Mutations in a minibinder against a STAS domain-containing protein

The target is a STAS domain-containing protein from Umezawaea.

Target sequence: MSDVKRGLSPVTMFLDDEAVITVSGALDATTAPDFKRMVTDFFELADRPDTDVLTLDLSSVSACDQAARDLVRYAQSICSDRSMALRVVPSAPVSRALTKH

Starting binder sequence: GEEEAKRRLDEAIEEYPASGHSEESLRRLLDAYLEYIGRVRSPRGQILAVRNYFFRLLYAPEEVYEEYLGKSRELARRNPEAARYLRIVERRDA

Backbone model:
């Protein structure tokens, strides 16, 4: 509990037609567990019938590695299970990671 | 009124990340949510505001969380959605 309250300061907003999770800093293997927990918490708090789109706002992510792609895939899998669309707003590092094969 | 409370909430929403997520801006954000929740007339608007308030509380530093726990419990006494979210937030505290 205390690590979750101290480890992340995300700006998550439930809007009329979407929910937005905003993350800053590094998105890598060290921070990946905290990110996954945040996504899980979002879905625990959300009422699925009233939200059709999840937006991951990663535009303030300053550094990332392979974990960024894995985390986006993780979020997509959950959204698909819940019939939600996923939208990703990347930063330059995230864009490079997501377009690499 | 509701419109003024919404404007203040929107301002606090912008200020929180702009301040680097400072505790003082978080307190202003939580206060703005509570004020708006007390004024919003739309059922959908109230649900969204309550949900956003508790999501912020879940990630609040321990000192801020404890500071707002009393207000959160009072809200939960009169708002069933708030009661559900509070149980989730308190469970994470254990």
């Amino acid at each position: 509990m205390s690590d979750v309250k101290r480890g992340l300061s995300p700006v998550t907003m439930f809007l009329d037609d979407e929910a937005v999770i905003t993350v800053s800093g590094a998105l890598d293997a060290t921070t990946a567990p905290d990110f996954k927990r945040m996504v899980t918490d979002f879905f625990e708090l959300a009422d699925r019938p009233d939200t059709d789109v999840l937006t991951l706002d990663l535009s303030s992510v300053s550094a990332c590695d392979q974990a960024a792609r894995d985390l986006v895939r993780y979020a997509q899998s959950i959204c698909s299970d819940r019939s939600m669309a996923l939208r990703v707003v990347p930063s330059a590092p995230v864009s490079r990671a997501l377009t690499k094969h | 009124g509701e419109e003024e409370a919404k404007r203040r909430l929107d301002e606090a929403i912008e200020e929180y990340p702009a301040s680097g997520h400072s505790e003082e801006s978080l307190r202003r954000l939580l206060d703005a949510y509570l004020e708006y929740i007390g004024r919003v007339r739309s059922p959908r608007g109230q649900i969204l505001a309550v949900r956003n308030y508790f999501f912020r509380l879940l990630y609040a530093p321990e000192e801020v969380y404890e500071e707002y726990l009393g207000k959160s419990r009072e809200l939960a006494r009169r708002n069933p959605e708030a009661a559900r979210y509070l149980r989730i937030v308190e469970r994470r505290d254990a």

All structures and binding outcomes here are computed predictions, and none has been measured in an experiment.

What's the verdict on mutating the starting binder's His21 to Tyr, Asn52 to His, Glu63 to Pro and Tyr85 to Ala?

Prediction: Favourable, with much better binding. On binder helix 3, Asn52 lies against target Met13 and Phe14 and hydrogen bonds to the Phe14 backbone. His52 bonds to target Thr12 instead and extends its packing to Thr12 and Phe42, a setting that plausibly suits a polar ring. Binder Tyr21 keeps a loop contact with target Ser9, Pro63 makes no steady contact, and Ala85 largely withdraws from target Leu45. The pose also shifts, and no single mutation can take the credit. All four are carried forward.

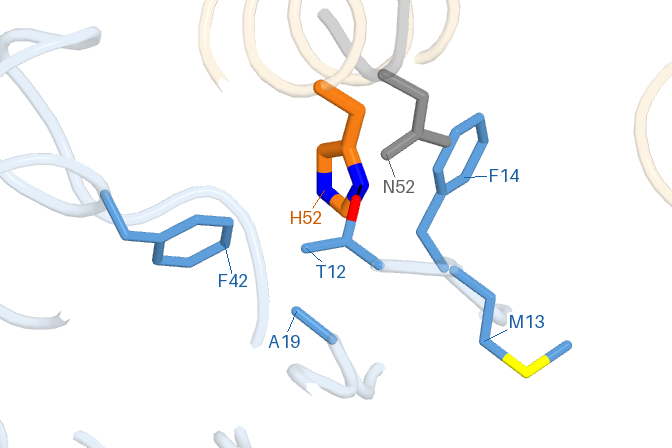
Binder Asn52 to His near target Thr12, Met13, Phe14 and Phe42, with the old side chain gray, the new one orange and target residues blue. In every panel, a dashed line is a polar contact in that particular model; only those that persist from model to model count as bonds in the text.

Suppose the best design so far had Leu48 to Val, Arg51 to Leu, Leu58 to Ile and Tyr65 to Asp. Would it become a poorer binder?

Prediction: Yes, a far poorer one. Beforehand, binder Leu48 meets target Phe14, Leu58 meets target Asp41, and Arg51 forms a salt bridge with target Asp50, while Tyr65 has no lasting contact. This candidate cannot be placed reliably on the target, so its new contacts are unknown. Losing the arginine's charge is one possible cause.

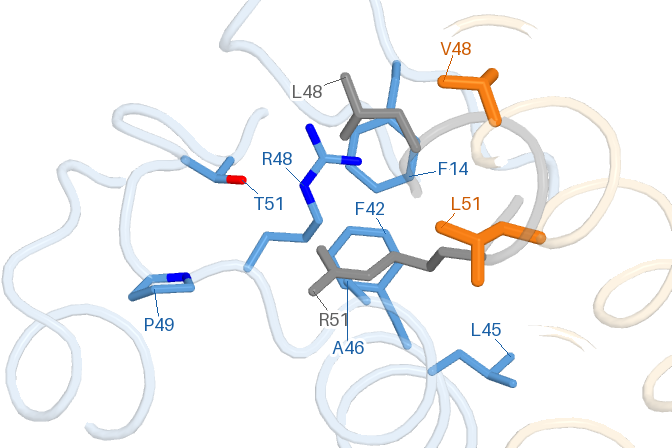
Binder Arg51 to Leu and Leu48 to Val, with target Phe14, Phe42 and Ala46.

What is the expected binding outcome of Tyr21 to Phe, Arg51 to Leu, Arg84 to Asp and Arg92 to Lys in the binder?

Prediction: Probably greatly diminished binding. Binder Leu51 rests against target Phe42, Leu45 and Ala46, but lacks arginine's bridge to Asp50 and bond to the Arg48 backbone. On helix 5, Asp84 loses the bridge to target Asp47. Binder Phe21 still meets target Ser9, and Lys92 pairs with target Asp41 and Glu44. The likely cost is the removal of positive partners for the target's acidic loop.

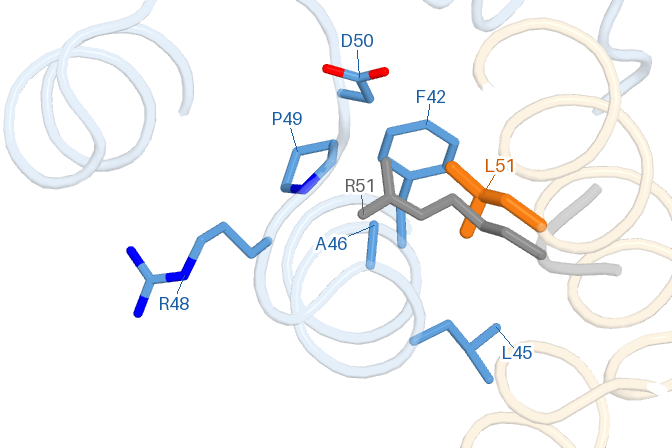
Binder Arg51 to Leu, with target Phe42, Leu45, Ala46, Arg48 and Asp50.

Would Pro43 to Ala, Arg44 to Ser, Ile47 to Ala and His52 to Leu, all on binder helix 3, be considered affinity-maturing?

Prediction: No, together they erode affinity. Binder Ser44 loses arginine's hydrogen bonds to the backbone of target Asp16 and Asp50. Leu52 stays against target Phe14 and Phe42 but gives up the Thr12 bond and Met13 contact. Binder positions 43 and 47 have little or no contact either way, so the missing hydrogen bonds seem the likelier explanation.

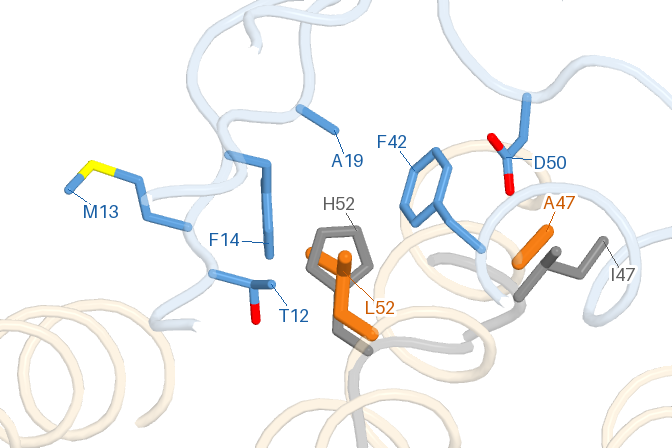
Binder His52 to Leu and Ile47 to Ala, with target Thr12, Phe14, Phe42 and Asp50.

True or false: mutating the binder's Lys6 to His, Leu58 to Thr, Arg84 to Phe and Asp93 to Asn makes it weaker.

Prediction: True, it becomes weaker. Binder His6 loses lysine's contact with target Phe14, Thr58 only grazes target Asp41, and Phe84 cannot keep the salt bridge to target Asp47. A new hydrogen bond from binder Asn93 to target Lys5 apparently does not make up for these losses.

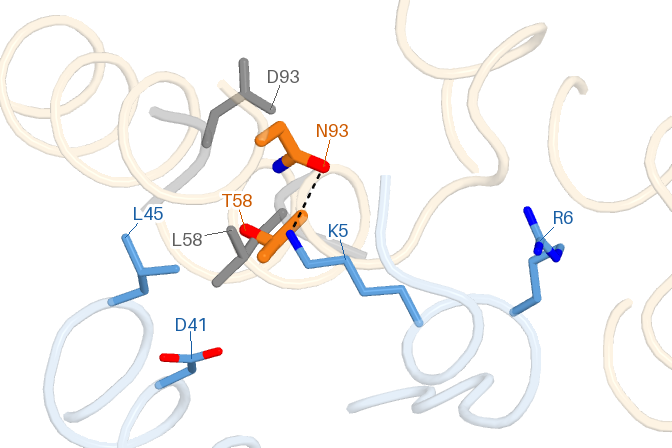
Binder Leu58 to Thr and Asp93 to Asn, with target Lys5, Arg6, Asp41 and Leu45.

What's the verdict on a candidate with Ile13 to Met, Tyr33 to Gln, Arg51 to Met and Tyr59 to Phe?

Prediction: Unfavourable, with much weaker binding. No dependable pose emerges, leaving only the old contacts as clues. Binder Tyr59 hydrogen bonds to target Asp41, and phenylalanine lacks the hydroxyl for that. Methionine cannot replace the salt bridge of binder Arg51. Either loss could matter, as could altering binder Ile13, against target Met13, or Tyr33, at the edge of target Thr12.

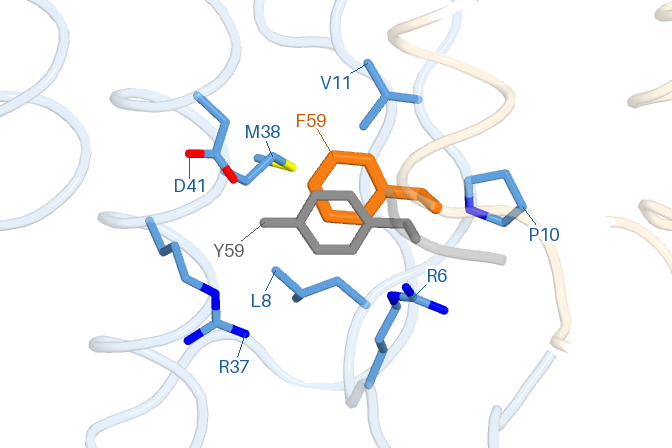
Binder Tyr59 to Phe, with target Arg6, Leu8, Pro10, Met38 and Asp41.

Suppose Ala60 to Lys alone were added to the best design so far. Would it become a poorer binder?

Prediction: Yes, a much poorer one. Neither residue at this loop position contacts the target steadily, so direct contacts do not explain the drop. Elsewhere, binder His52 loses its bond to target Thr12 and binder Arg51 leaves target Phe42, suggesting an indirect disturbance.

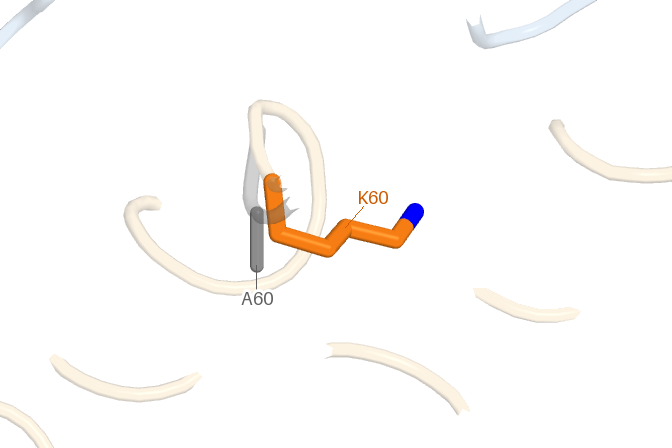
Binder Ala60 to Lys, with no target residue close enough to be drawn.

What is the expected binding outcome of Lys6 to Arg on binder helix 1?

Prediction: Probably improved binding. Lysine already lies against target Phe14, and arginine keeps that contact while adding a hydrogen bond to the Phe14 backbone. The charge is unchanged, so the gain plausibly comes from the reach and hydrogen-bonding capacity of the guanidinium group. This mutation is carried forward.

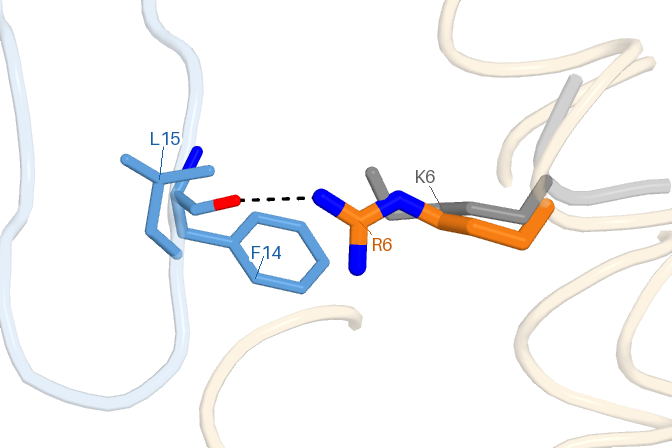
Binder Lys6 to Arg, with target Phe14 and Leu15.

Would the binder mutations Arg6 to Glu, Ile13 to Met, Tyr16 to Ile and Tyr21 to Glu count as affinity-maturing?

Prediction: No, they erode affinity severely. Binder positions 6, 13 and 16 lose their respective contacts with target Phe14, Met13 and Val11, and Glu21 only brushes target Ser9. Helix 1 seems to release the target strand, though the blame cannot be divided among the mutations.

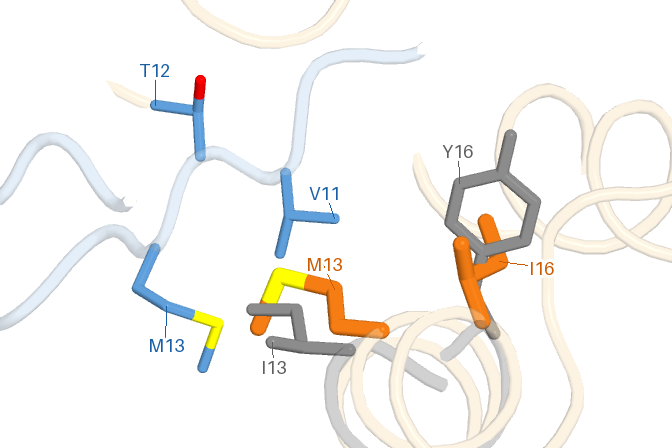
Binder Ile13 to Met and Tyr16 to Ile, with target Val11, Thr12 and Met13.

True or false: Ile13 to Arg, on helix 1, weakens the binder.

Prediction: True, it becomes far weaker. Isoleucine's nonpolar contact with target Met13 gives way to a hydrogen bond to that residue's backbone. The pose shifts, and binder Arg6 loses its hold on target Phe14. Since methionine also lost the contact in the previous candidate, this position appears to prefer a compact, branched hydrophobic side chain.

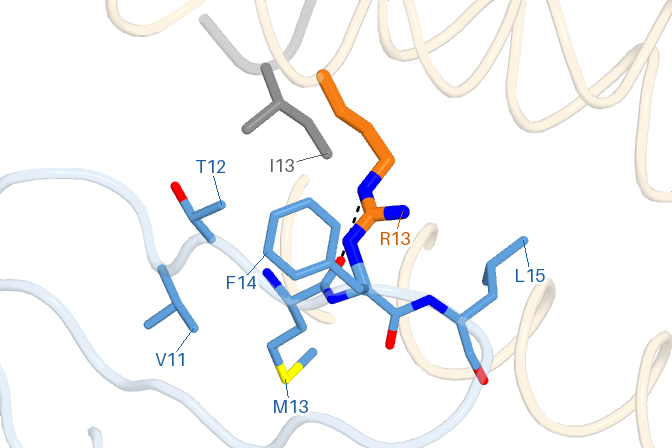
Binder Ile13 to Arg, with the target stretch from Val11 to Leu15.

What's the verdict on the binder mutation His52 to Leu by itself?

Prediction: Unfavourable, with far weaker binding. Leucine still touches target Thr12 and Phe14, but loses the Thr12 hydrogen bond and the contacts with Met13 and Phe42. Previously tried in a group, the mutation is now isolated. It suggests that hydrophobic bulk cannot stand in for a flat ring that also hydrogen bonds.

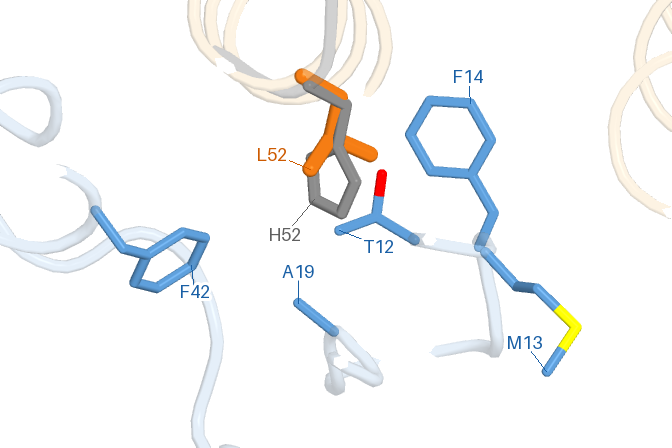
Binder His52 to Leu, with target Thr12, Met13, Phe14 and Phe42.

Suppose Ile88 to Leu were present on helix 5. Would the binder hold the target less well?

Prediction: Yes, far less well. Leucine keeps the contact with target Leu45 and adds Glu44, so the local contacts do not account for the result. Binder Ile13 does lose target Met13, which may mean that different branching here unsettles the fit elsewhere.

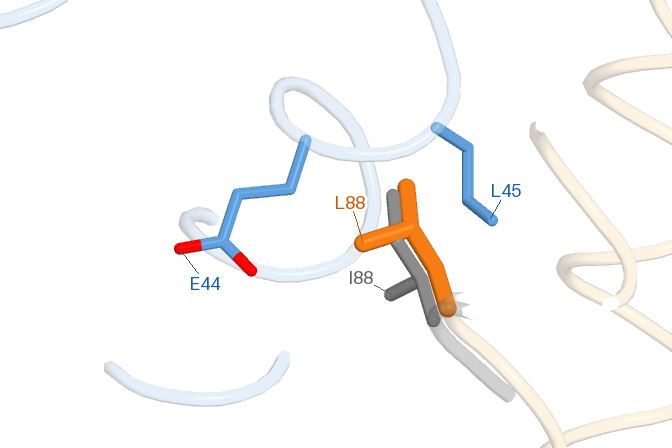
Binder Ile88 to Leu, with target Glu44 and Leu45.

What binding outcome is expected for a candidate with His52 to Lys, Phe54 to Asn, Tyr59 to Met and Arg84 to Tyr?

Prediction: Probably sharply diminished binding. The candidate's placement is too uncertain to assign new contacts. Binder Phe54 and Arg84 only skim the target in the best design so far, whereas His52 and Tyr59 pack broadly and bond to target Thr12 and Asp41, respectively. Replacing those two rings is a plausible cause.

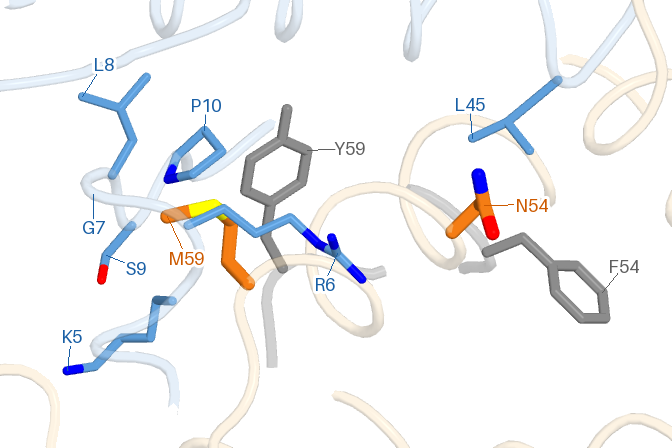
Binder Tyr59 to Met and Phe54 to Asn, laid onto the earlier design's pose, with target Arg6, Leu8, Pro10 and Leu45.

Would Arg92 to Gln on binder helix 5 be considered an affinity-maturing change?

Prediction: No, it erodes affinity. Arginine forms a salt bridge with target Asp41 despite sitting near the like charge of target Arg37. Glutamine avoids that repulsion and hydrogen bonds to target Asp41 and Glu44, with a backbone bond to Lys5. The charged pairing appears to be worth more than these neutral bonds.

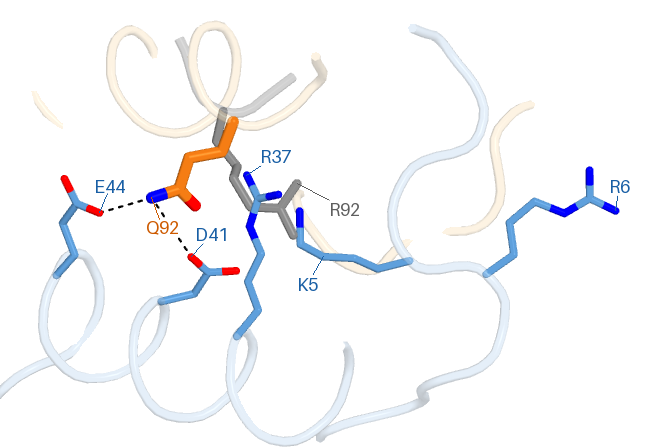
Binder Arg92 to Gln, with target Lys5, Arg37, Asp41 and Glu44.

True or false: mutating the binder's Arg6 to Tyr weakens its binding.

Prediction: True, and by a wide margin. Tyrosine lies against target Phe14 but lacks arginine's bond to its backbone. The pose shifts, and binder His52 parts from target Met13 and Phe42. Lysine also lacked that bond, so the rigid ring may carry a further cost by displacing the binder.

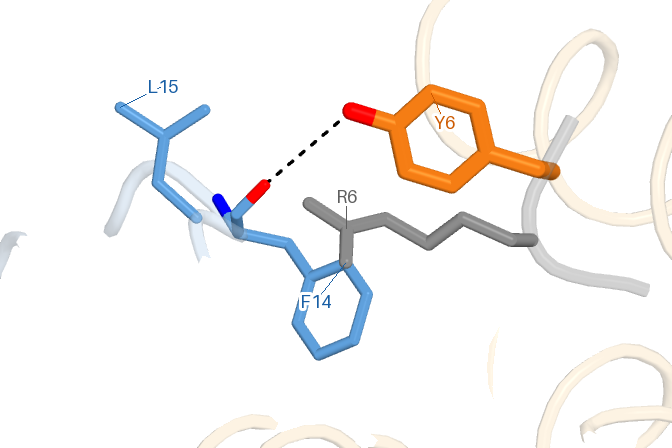
Binder Arg6 to Tyr, with target Phe14 and Leu15.

What's the verdict on Ala60 to Ser in the loop after binder helix 3?

Prediction: Favourable, as binding improves. Both residues make only glancing contact with target Lys5, although elsewhere binder Tyr16 gains a hydrogen bond to target Ser9. The benefit therefore looks indirect, and the loop may accommodate a small polar residue better than the long, charged lysine tried earlier. Ser60 is carried forward.

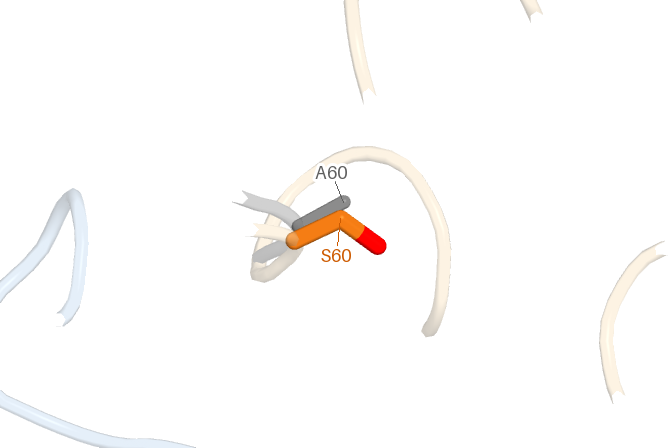
Binder Ala60 to Ser, with no target residue near enough to be shown.

Suppose Ala85 to Leu were present on helix 5. Would this candidate be a poorer binder than the best design so far?

Prediction: Yes, a far poorer one. Leucine makes fuller contact with target Leu45, but binder Arg6, Tyr16 and Tyr33 lose their hydrogen bonds to target Phe14, Ser9 and Thr12, respectively. Bulk here may pull the binder out of register with the strand. That would fit the earlier gain when Tyr85 became alanine, though other mutations accompanied it.

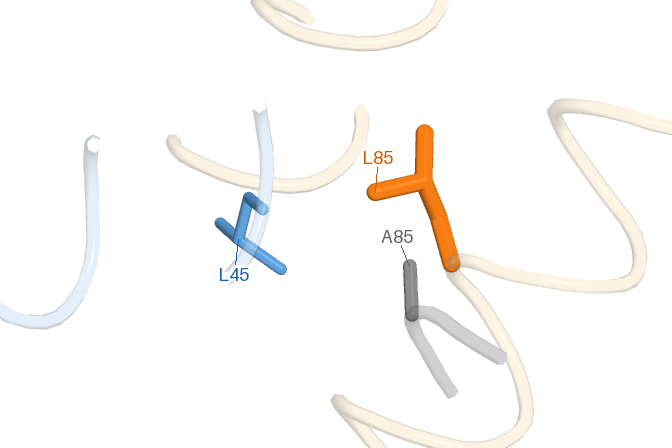
Binder Ala85 to Leu, with target Leu45.

The best design overall carries Lys6 to Arg, His21 to Tyr, Asn52 to His, Ala60 to Ser, Glu63 to Pro and Tyr85 to Ala. It is predicted to bind far better than the starting design, with a confidently modelled interface.

Final binder sequence: GEEEARRRLDEAIEEYPASGYSEESLRRLLDAYLEYIGRVRSPRGQILAVRHYFFRLLYSPEPVYEEYLGKSRELARRNPEAARALRIVERRDA

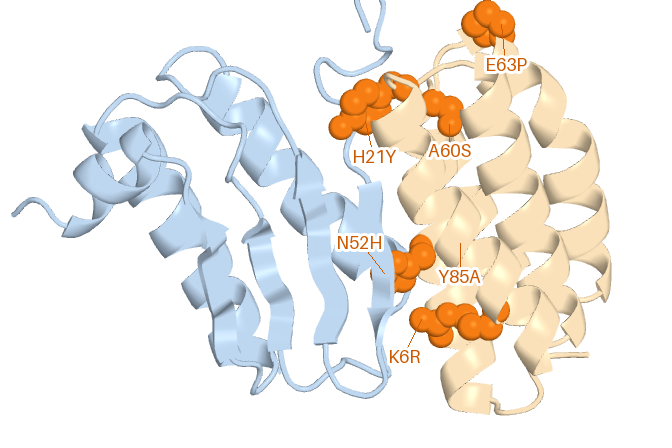
The whole final complex, with the target pale blue, the binder pale orange and side chains that differ from the start as orange spheres.

The predictions favour a binder that combines packing with hydrogen bonds along the target strand from Val11 to Phe14. Single mutations give the clearest support for binder Arg6 reaching the target's Phe14 backbone, a branched hydrophobic Ile13 against target Met13, and the polar ring of His52 bonding to target Thr12. Along the target helix, they favour binder Ile88 against Leu45 and a positive Arg92 opposite Asp41.

Evidence from grouped mutations is less certain, but favours binder Tyr59 bonding to target Asp41, and arginines at 44, 51 and 84 facing the target loop that holds Asp47 and Asp50. Binder Phe55 also spans the target's strand and helix, though no candidate tests it.

Small residues are favoured at binder positions 60 and 85, namely serine and alanine. The changes to avoid are adding bulk at those sites, stripping positive charge from partners of the target's acidic residues, and gaining a local contact at the expense of the modelled hold on the strand.